# Reading a nanobody interface on QueE

A tryptophan sits among lysines and acidic side chains on a helical face of QueE, the bacterial enzyme 7-carboxy-7-deazaguanine synthase. That face is the target for a nanobody (VHH). Every structure and effect here comes from comparing computed models, and none is measured.

Target sequence: MPIEQVDKRVSIVMDIKTPASKESDKNRFENIAFLKPSDQVKFVICDEKDYLWSKAKLDQYDLCTKVDEILFSPSFEEIEPAQLAEWILRDKLKIRMQMQLHKQIWGSVAGK

Starting nanobody: EVQLVESGGGLVQAGGSLRLSCVASGIISEDSAFAWYRQPPGNERDWVATISSSSPYYADSVKGRFTVSRDNAKNTLYLQMNSLEPEDTATYYCWDLFEDIWGQGTLVTVSS

Structure prediction before any mutation:
Amino acid sequence: MPIEQVDKRVSIVMDIKTPASKESDKNRFENIAFLKPSDQVKFVICDEKDYLWSKAKLDQYDLCTKVDEILFSPSFEEIEPAQLAEWILRDKLKIRMQMQLHKQIWGSVAGK
Amino acid sequence: EVQLVESGGGLVQAGGSLRLSCVASGIISEDSAFAWYRQPPGNERDWVATISSSSPYYADSVKGRFTVSRDNAKNTLYLQMNSLEPEDTATYYCWDLFEDIWGQGTLVTVSS
């Protein structure tokens, strides 16, 4: 659905499909022009190729200046959360890592 | 359909330099993103460097020694490899991140 048709009072989460999803050709990147700072952009990362692809999309569209929050979420049982965290720290990305695991693990990355 | 062809591999002594080329059959632009990977003998492919619309970025093992660049007018990507070490011995692959297309690889052998 074109995002420009959504009421601007609604905060949205744009889910960008990575190559491993097999749906990356279904992304509507034109919707980026209508994002607000209060919106979020989320990538689910399944492997290293997904990570590099997603990082390249951050650059291509300058997403870090368009929204206050960008989320990388490790795909459950496809990538170790620690591996994704290591890449984010190595590359000094200004993004948040969102855990799909139980809450007792969740706070150690984001709450510090 | 984009095809990628790597060249410039060969035998070089430790401490030496090589420049690899990756020629794309289609037009490349600032909206394109490419990576170099390498596969050491008997091992999995390892990420080396990525170039997109922003500054390129590198794996820690090659940072400061390798430089990735592109010449869009020639549809060519380059990997300048300096201060080569025997551990850099591998088949080097060019990868189009957004089209998910790989080249055939070019072999680099670094002798001590």
């Amino acid at each position: 659905m074109p995002i420009e048709q959504v009421d601007k009072r609604v905060s949205i989460v744009m889910d960008i499909k990575t190559p491993a999803s097999k749906e990356s050709d279904k992304n509507r990147f034109e919707n980026i022009a209508f994002l607000k700072p209060s919106d979020q952009v989320k990538f689910v990362i399944c492997d290293e190729k997904d990570y590099l692809w997603s990082k390249a999309k951050l650059d291509q569209y300058d997403l870090c200046t368009k929204v206050d929050e960008i989320l990388f979420s490790p795909s459950f049982e496809e990538i170790e959360p620690a591996q994704l965290a290591e890449w984010i720290l190595r590359d000094k990305l200004k993004i948040r890592m969102q855990m799909q695991l139980h809450k007792q693990i969740w706070g150690s990355v984001a709450g510090k | 359909e984009v095809q990628l062809v790597e060249s410039g591999g060969g035998l070089v002594q430790a401490g030496g330099s090589l420049r690899l080329s990756c020629v794309a059959s289609g037009i490349i632009s600032e909206d394109s993103a490419f990576a170099w990977y390498r596969q050491p003998p008997g091992n999995e492919r390892d990420w080396v460097a990525t170039i997109s619309s922003s500054s390129p970025y590198y794996a820690d093992s090659v940072k400061g020694r390798f430089t990735v660049s592109r010449d869009n007018a020639k549809n060519t990507l380059y990997l300048q490899m300096n201060s080569l070490e025997p551990e850099d011995t591998a088949t080097y692959y060019c990868w189009d991140l957004f089209e998910d297309i790989w080249g055939q690889g070019t072999l680099v052998t670094v002798s001590s």

Residues are numbered sequentially along each chain, without an antibody numbering scheme. Every substitution is in the binder and is made on the current lead, which at first is the starting nanobody.

## S52N and D100S

Binder S52 in CDR2 hydrogen-bonds to target D59, and D100 in CDR3 forms a salt bridge with target K49. Is predicted binding diminished by S52N with D100S?

Yes, greatly, and no reliable complex emerges. Serine cannot replace the charge pairing, and asparagine may be too long for the hydrogen bond. Either change could be responsible.

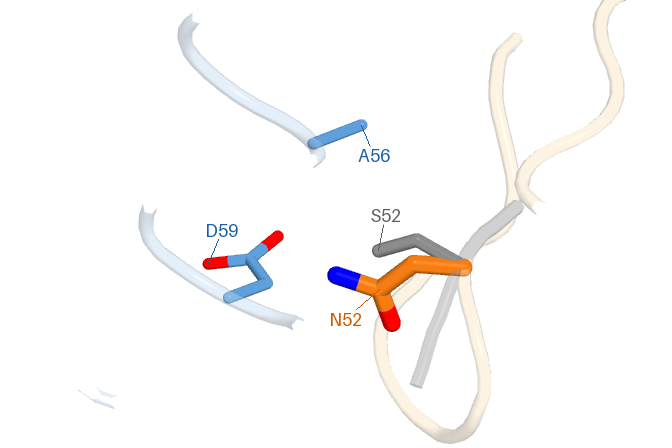
S52N laid onto the earlier design's pose near target A56 and D59, with the old side chain gray, the new one orange and target residues blue. The close-ups each come from a single predicted structure, whose polar contacts are dashed; the description keeps to bonds found in a majority of the models.

## T50F

Binder T50 in CDR2 only grazes target L52. Would the T50F design bind more weakly than the current lead, or more strongly?

Much more weakly, the prediction says, and its placement is uncertain. Phenylalanine suits a leucine partner chemically, but the ring may lack room among its present neighbors.

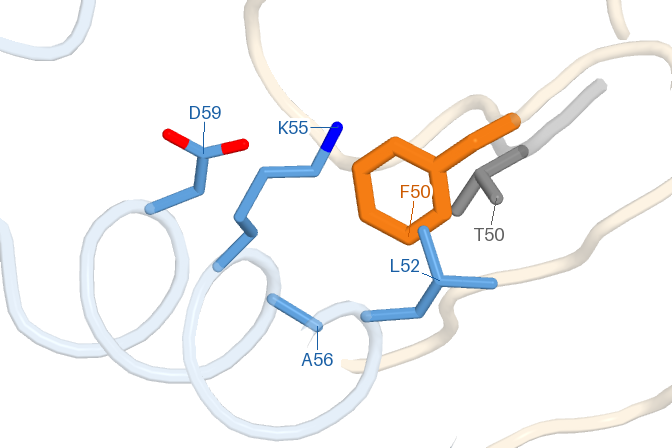
T50F beside target L52, K55, A56 and D59.

## S52M

The hydroxyl of binder S52 bonds to target D59. If we make S52M alone, do we lose affinity?

Yes, predicted affinity falls sharply, with no dependable pose. Methionine is longer and cannot donate a hydrogen bond to the carboxylate, so this spot probably favors a small polar side chain.

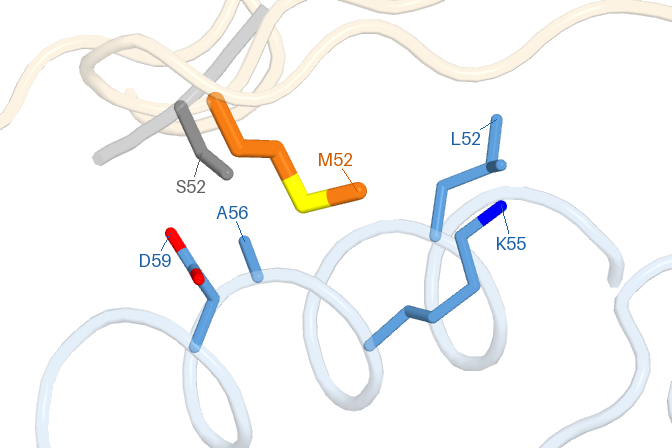
S52M with target L52, K55, A56 and D59.

## Y57F

Binder Y57 in CDR2 rests against target K55. How does Y57F change binding?

It leaves predicted binding about as it is. F57 still lies against K55, which suggests that the tyrosine hydroxyl adds little. The current lead keeps its tyrosine.

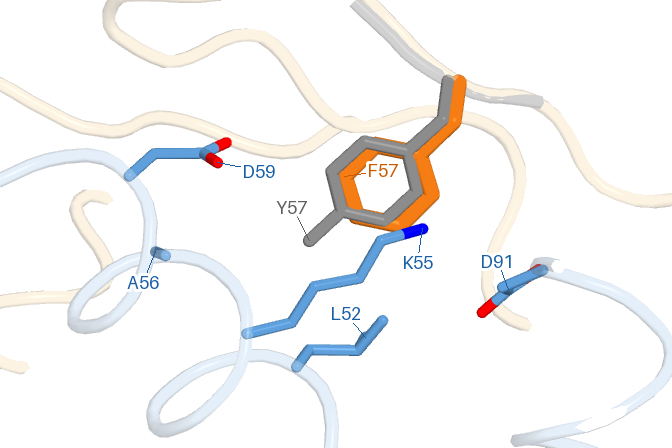
Y57F among target L52, K55, A56, D59 and D91.

## L97Y

Binder L97 in CDR3 makes a hydrophobic contact with target L52. Is binding diminished in the L97Y design?

Yes, severely in the model, which cannot place the nanobody with confidence. A long, rigid ring with a polar tip may fit poorly where a compact aliphatic group sits.

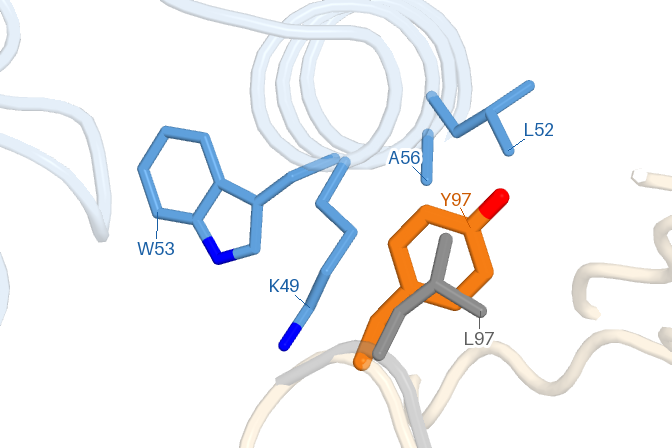
L97Y laid onto the earlier design's pose, with target K49, L52, W53 and A56.

## W95I and D100W

In CDR3, binder W95 lies against target K49 and L52, while D100 pairs with K49. Would W95I with D100W bind more weakly or more strongly?

Far more weakly, most likely, as no convincing complex forms in the model. The pair removes both a broad ring and a negative charge from around K49, and their effects cannot be separated.

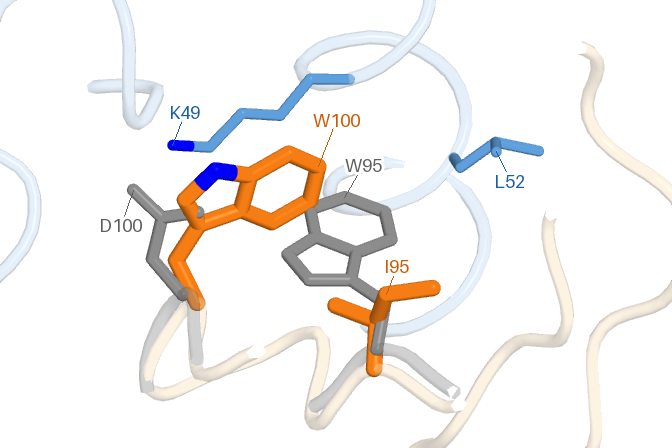
W95I and D100W near target K49 and L52.

## Y57N

The ring of binder Y57 leans on target K55. If we make Y57N, do we lose affinity?

Yes, a great deal by prediction, and the pose becomes unreliable. Asparagine may give up the nonpolar contact with the lysine's carbon chain without placing its amide where it can compensate.

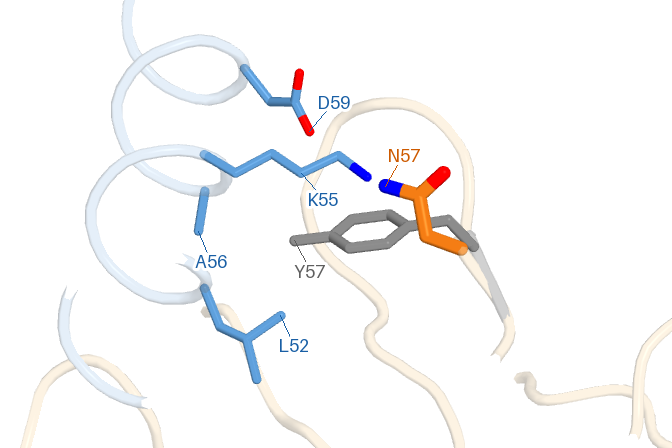
Y57N laid onto the earlier design's pose, with target L52, K55, A56 and D59.

## S54G

Binder S54 in CDR2 touches target D59 and hydrogen-bonds to it. What does S54G do to binding?

It boosts predicted binding, and this design becomes the current lead. G54 hardly reaches D59, but binder S53 gains a hydrogen bond to the backbone of target Q60. Glycine allows backbone angles that serine disfavors, so the loop may settle more comfortably against the helix.

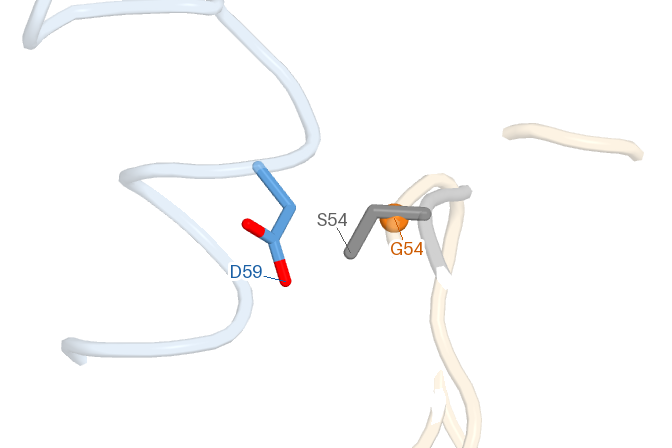
S54G next to target D59.

## D31L and F98Y

Binder D31 in CDR1 touches target Q60, and F98 in CDR3 nestles against target W53, A56 and K57. Is binding diminished by D31L with F98Y?

Yes, the predicted loss is large, and no trustworthy pose remains. The added hydroxyl may be awkward in a nonpolar niche, or leucine may suit the polar Q60 poorly. This design cannot tell us which.

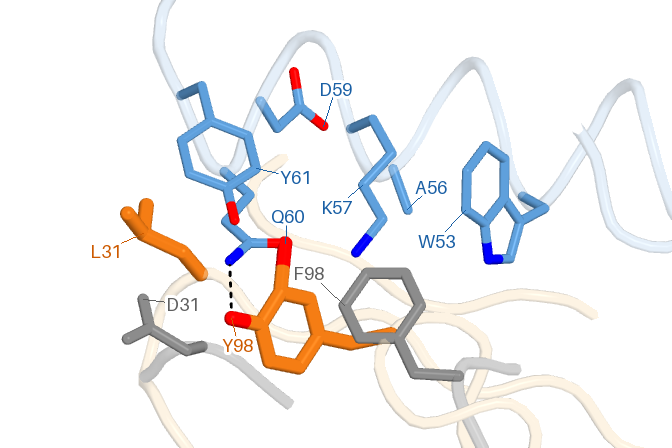
F98Y and D31L with target W53, A56, K57, D59, Q60 and Y61.

## F98N

Binder F98 covers target W53, A56 and K57. Would F98N bind more weakly than the current lead, or more strongly?

Much more weakly, in all likelihood, since the model finds no settled complex. A small amide probably cannot replace the ring's contact with the tryptophan, the alanine methyl and the lysine's carbon chain.

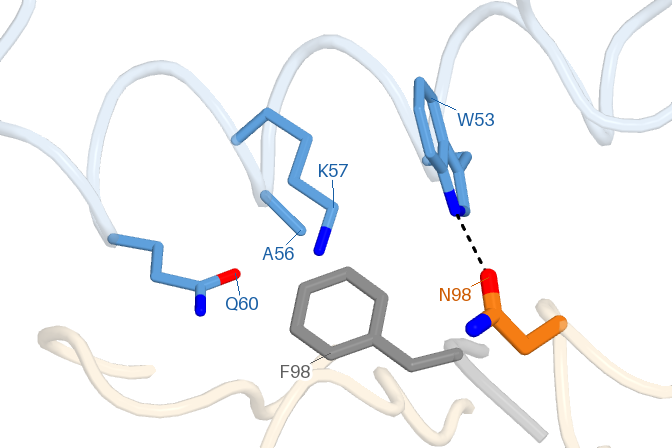
F98N facing target W53, A56, K57 and Q60.

## S53K and F98A

Binder S53 in CDR2 hydrogen-bonds to the backbone of target D59 and Q60, while F98 sits on target W53, A56 and K57. If we make S53K and F98A, do we lose affinity?

Yes, computed affinity drops steeply and the placement is doubtful. Losing the ring is a plausible cause, given F98N, though this pair alone cannot establish that.

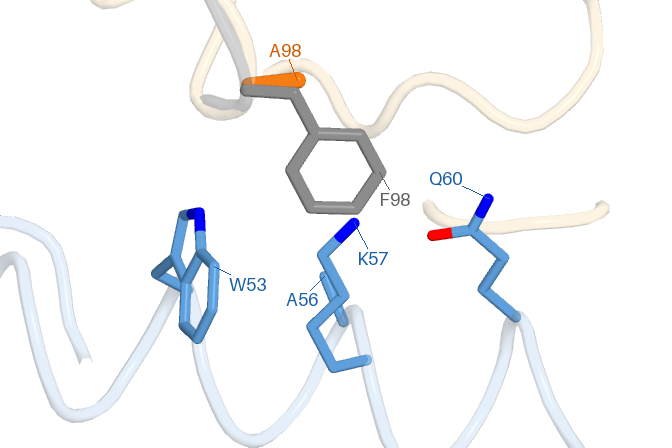
F98A laid onto the earlier design's pose, with target W53, A56, K57 and Q60.

## T50F with G54 in place

Binder T50 still just brushes target L52. How does T50F change binding now that the current lead carries G54?

It again erodes predicted binding badly, leaving no credible pose. If crowding is the problem, the glycine does not relieve it.

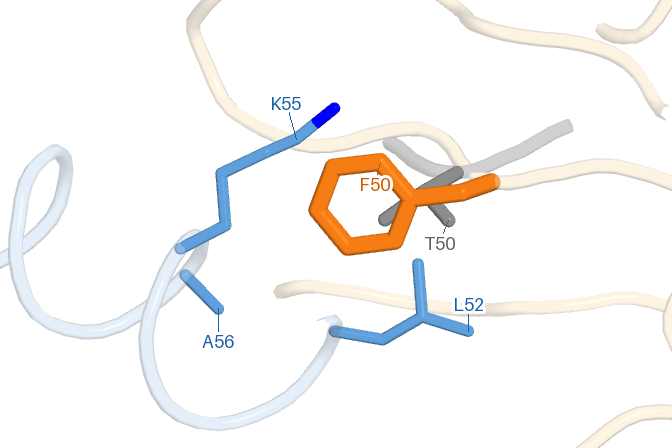
T50F near target L52, K55 and A56.

## D31Y and L97S

Binder D31 contacts target Q60, and binder L97 contacts target L52. Is binding diminished by D31Y with L97S?

Yes, heavily in the prediction, with no well-defined complex. Serine removes hydrophobic surface while tyrosine adds bulk to CDR1, and either could disturb the fit.

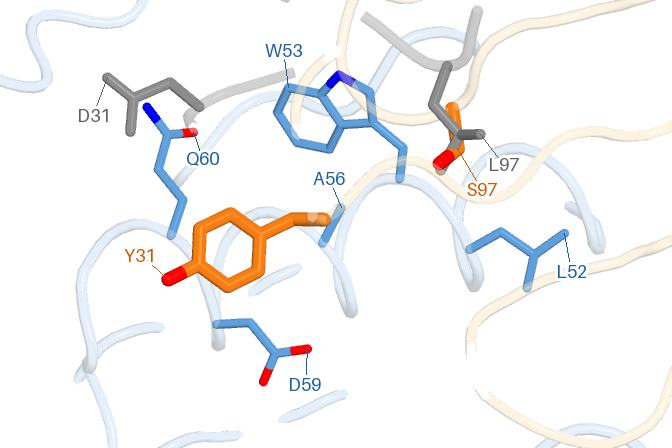
L97S and D31Y with target L52, W53, A56, D59 and Q60.

## S53K

Binder S53 bonds to the backbone of target D59 and Q60. Would S53K alone bind more weakly or more strongly?

More strongly, the model suggests, and the current lead now carries G54 and K53. The lysine trades those hydrogen bonds for packing against the same two residues. Its positive charge may also suit the acidic D59, although no salt bridge appears. This result points to F98A as the cause of the earlier pair's loss.

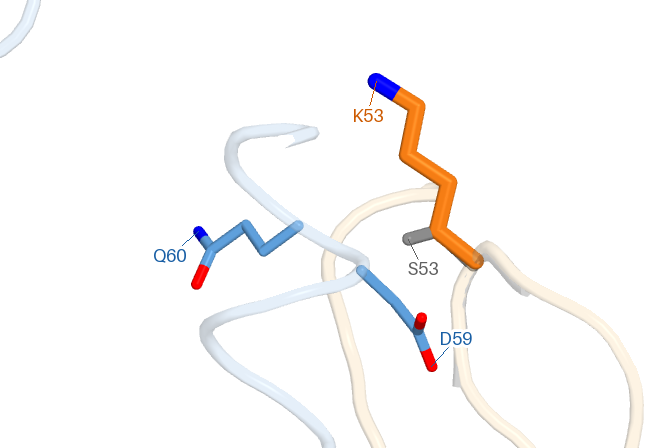
S53K alongside target D59 and Q60.

## L97Y with K53 and G54 in place

Binder L97 still rests on target L52. If we make L97Y on this lead, do we lose affinity?

Yes, predicted affinity plunges again, and the pose is unresolved. The CDR2 changes do not rescue tyrosine, which is consistent with a local problem of size or polarity.

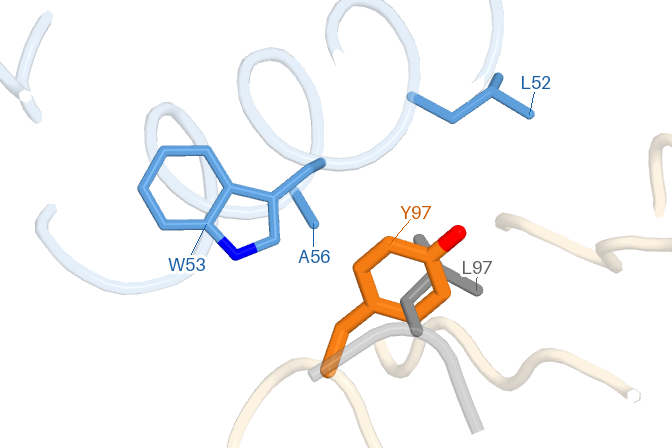
L97Y near target L52, W53 and A56.

## L97I

Binder L97 meets target L52 with a side chain that branches away from the backbone. How does L97I, which moves the branch inward, change binding?

It improves predicted binding, and I97 joins the current lead. The isoleucine packs against target W53, while binder W95 regains the contact with target L52 that it has in the starting design. Size and hydrophobicity are unchanged, so shape is the likely reason.

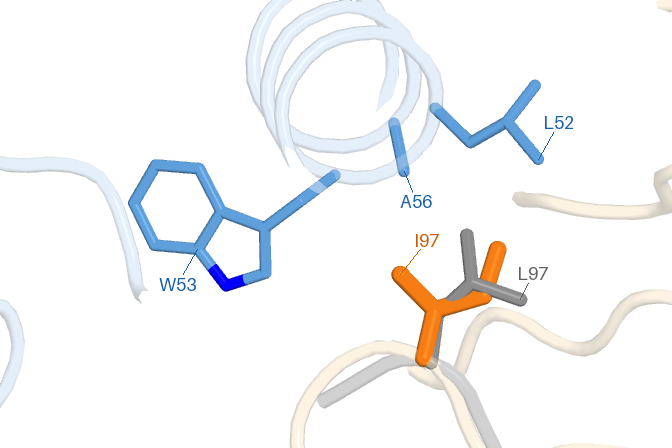
L97I with target L52, W53 and A56.

## T50F and Y57T

Binder T50 makes only glancing contact with target L52, and binder Y57 now lies against target K55 and D91. Is binding diminished by T50F with Y57T?

No, it is predicted to be enhanced, and both substitutions are kept. F50 spreads across target L52, K55 and A56, while T57 hydrogen-bonds to K55 and touches D91. Binder Y37 adds packing on target E48, binder S52 shifts its packing from target A56 to D59, and binder K53 loses touch with target Q60.

The smaller threonine may open the room that phenylalanine needs. That remains an inference, because Y57T is never tried alone and the two earlier T50F designs also lack K53 and I97.

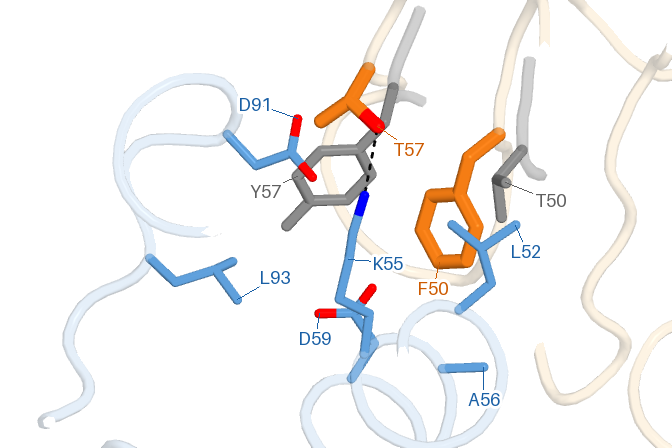
Y57T and T50F among target L52, K55, A56, D59, D91 and L93.

## The resulting nanobody

This last design is the best overall. It carries T50F, S53K, S54G, Y57T and L97I, has a confidently modelled interface, and is predicted to bind far better than the starting nanobody.

Final sequence: EVQLVESGGGLVQAGGSLRLSCVASGIISEDSAFAWYRQPPGNERDWVAFISKGSPTYADSVKGRFTVSRDNAKNTLYLQMNSLEPEDTATYYCWDIFEDIWGQGTLVTVSS

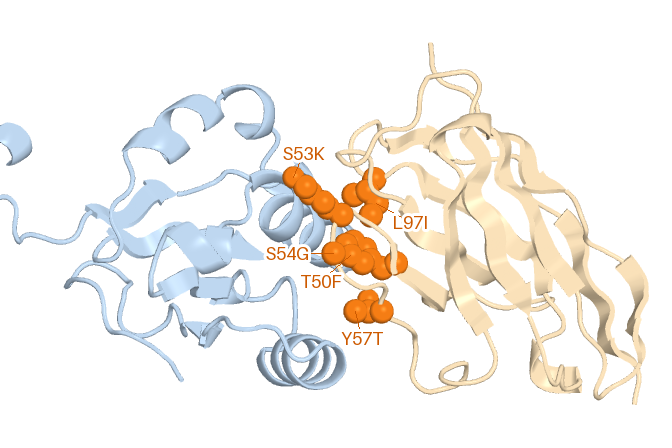
The whole final complex, with the target pale blue, the binder pale orange and the side chains that differ from the start as orange spheres.

## What this target wants from a binder

The predictions favor a closely fitted hydrophobic center over target L52, W53 and A56. Binder F98 supplies a ring against W53 and A56, and the compact I97 bridges L52 and W53. Binder W95, F50 and the framework residues Y37 and W47 surround L52. F50 is favored only in the design that also has T57.

Around that center, the models keep polar partners: binder D100 for target K49, Y37 for target E48, T57 for target K55 and S52 for target D59. The support for D100 and W95 is less direct, since they are changed only in pairs, and Y37 and W47 are never varied. Near target D59, the predictions prefer lysine at binder position 53 and glycine at 54, even at the cost of hydrogen bonds.

They argue against a small residue at binder position 98, tyrosine at 97, methionine at 52, asparagine at 57, and phenylalanine at 50 while Y57 remains.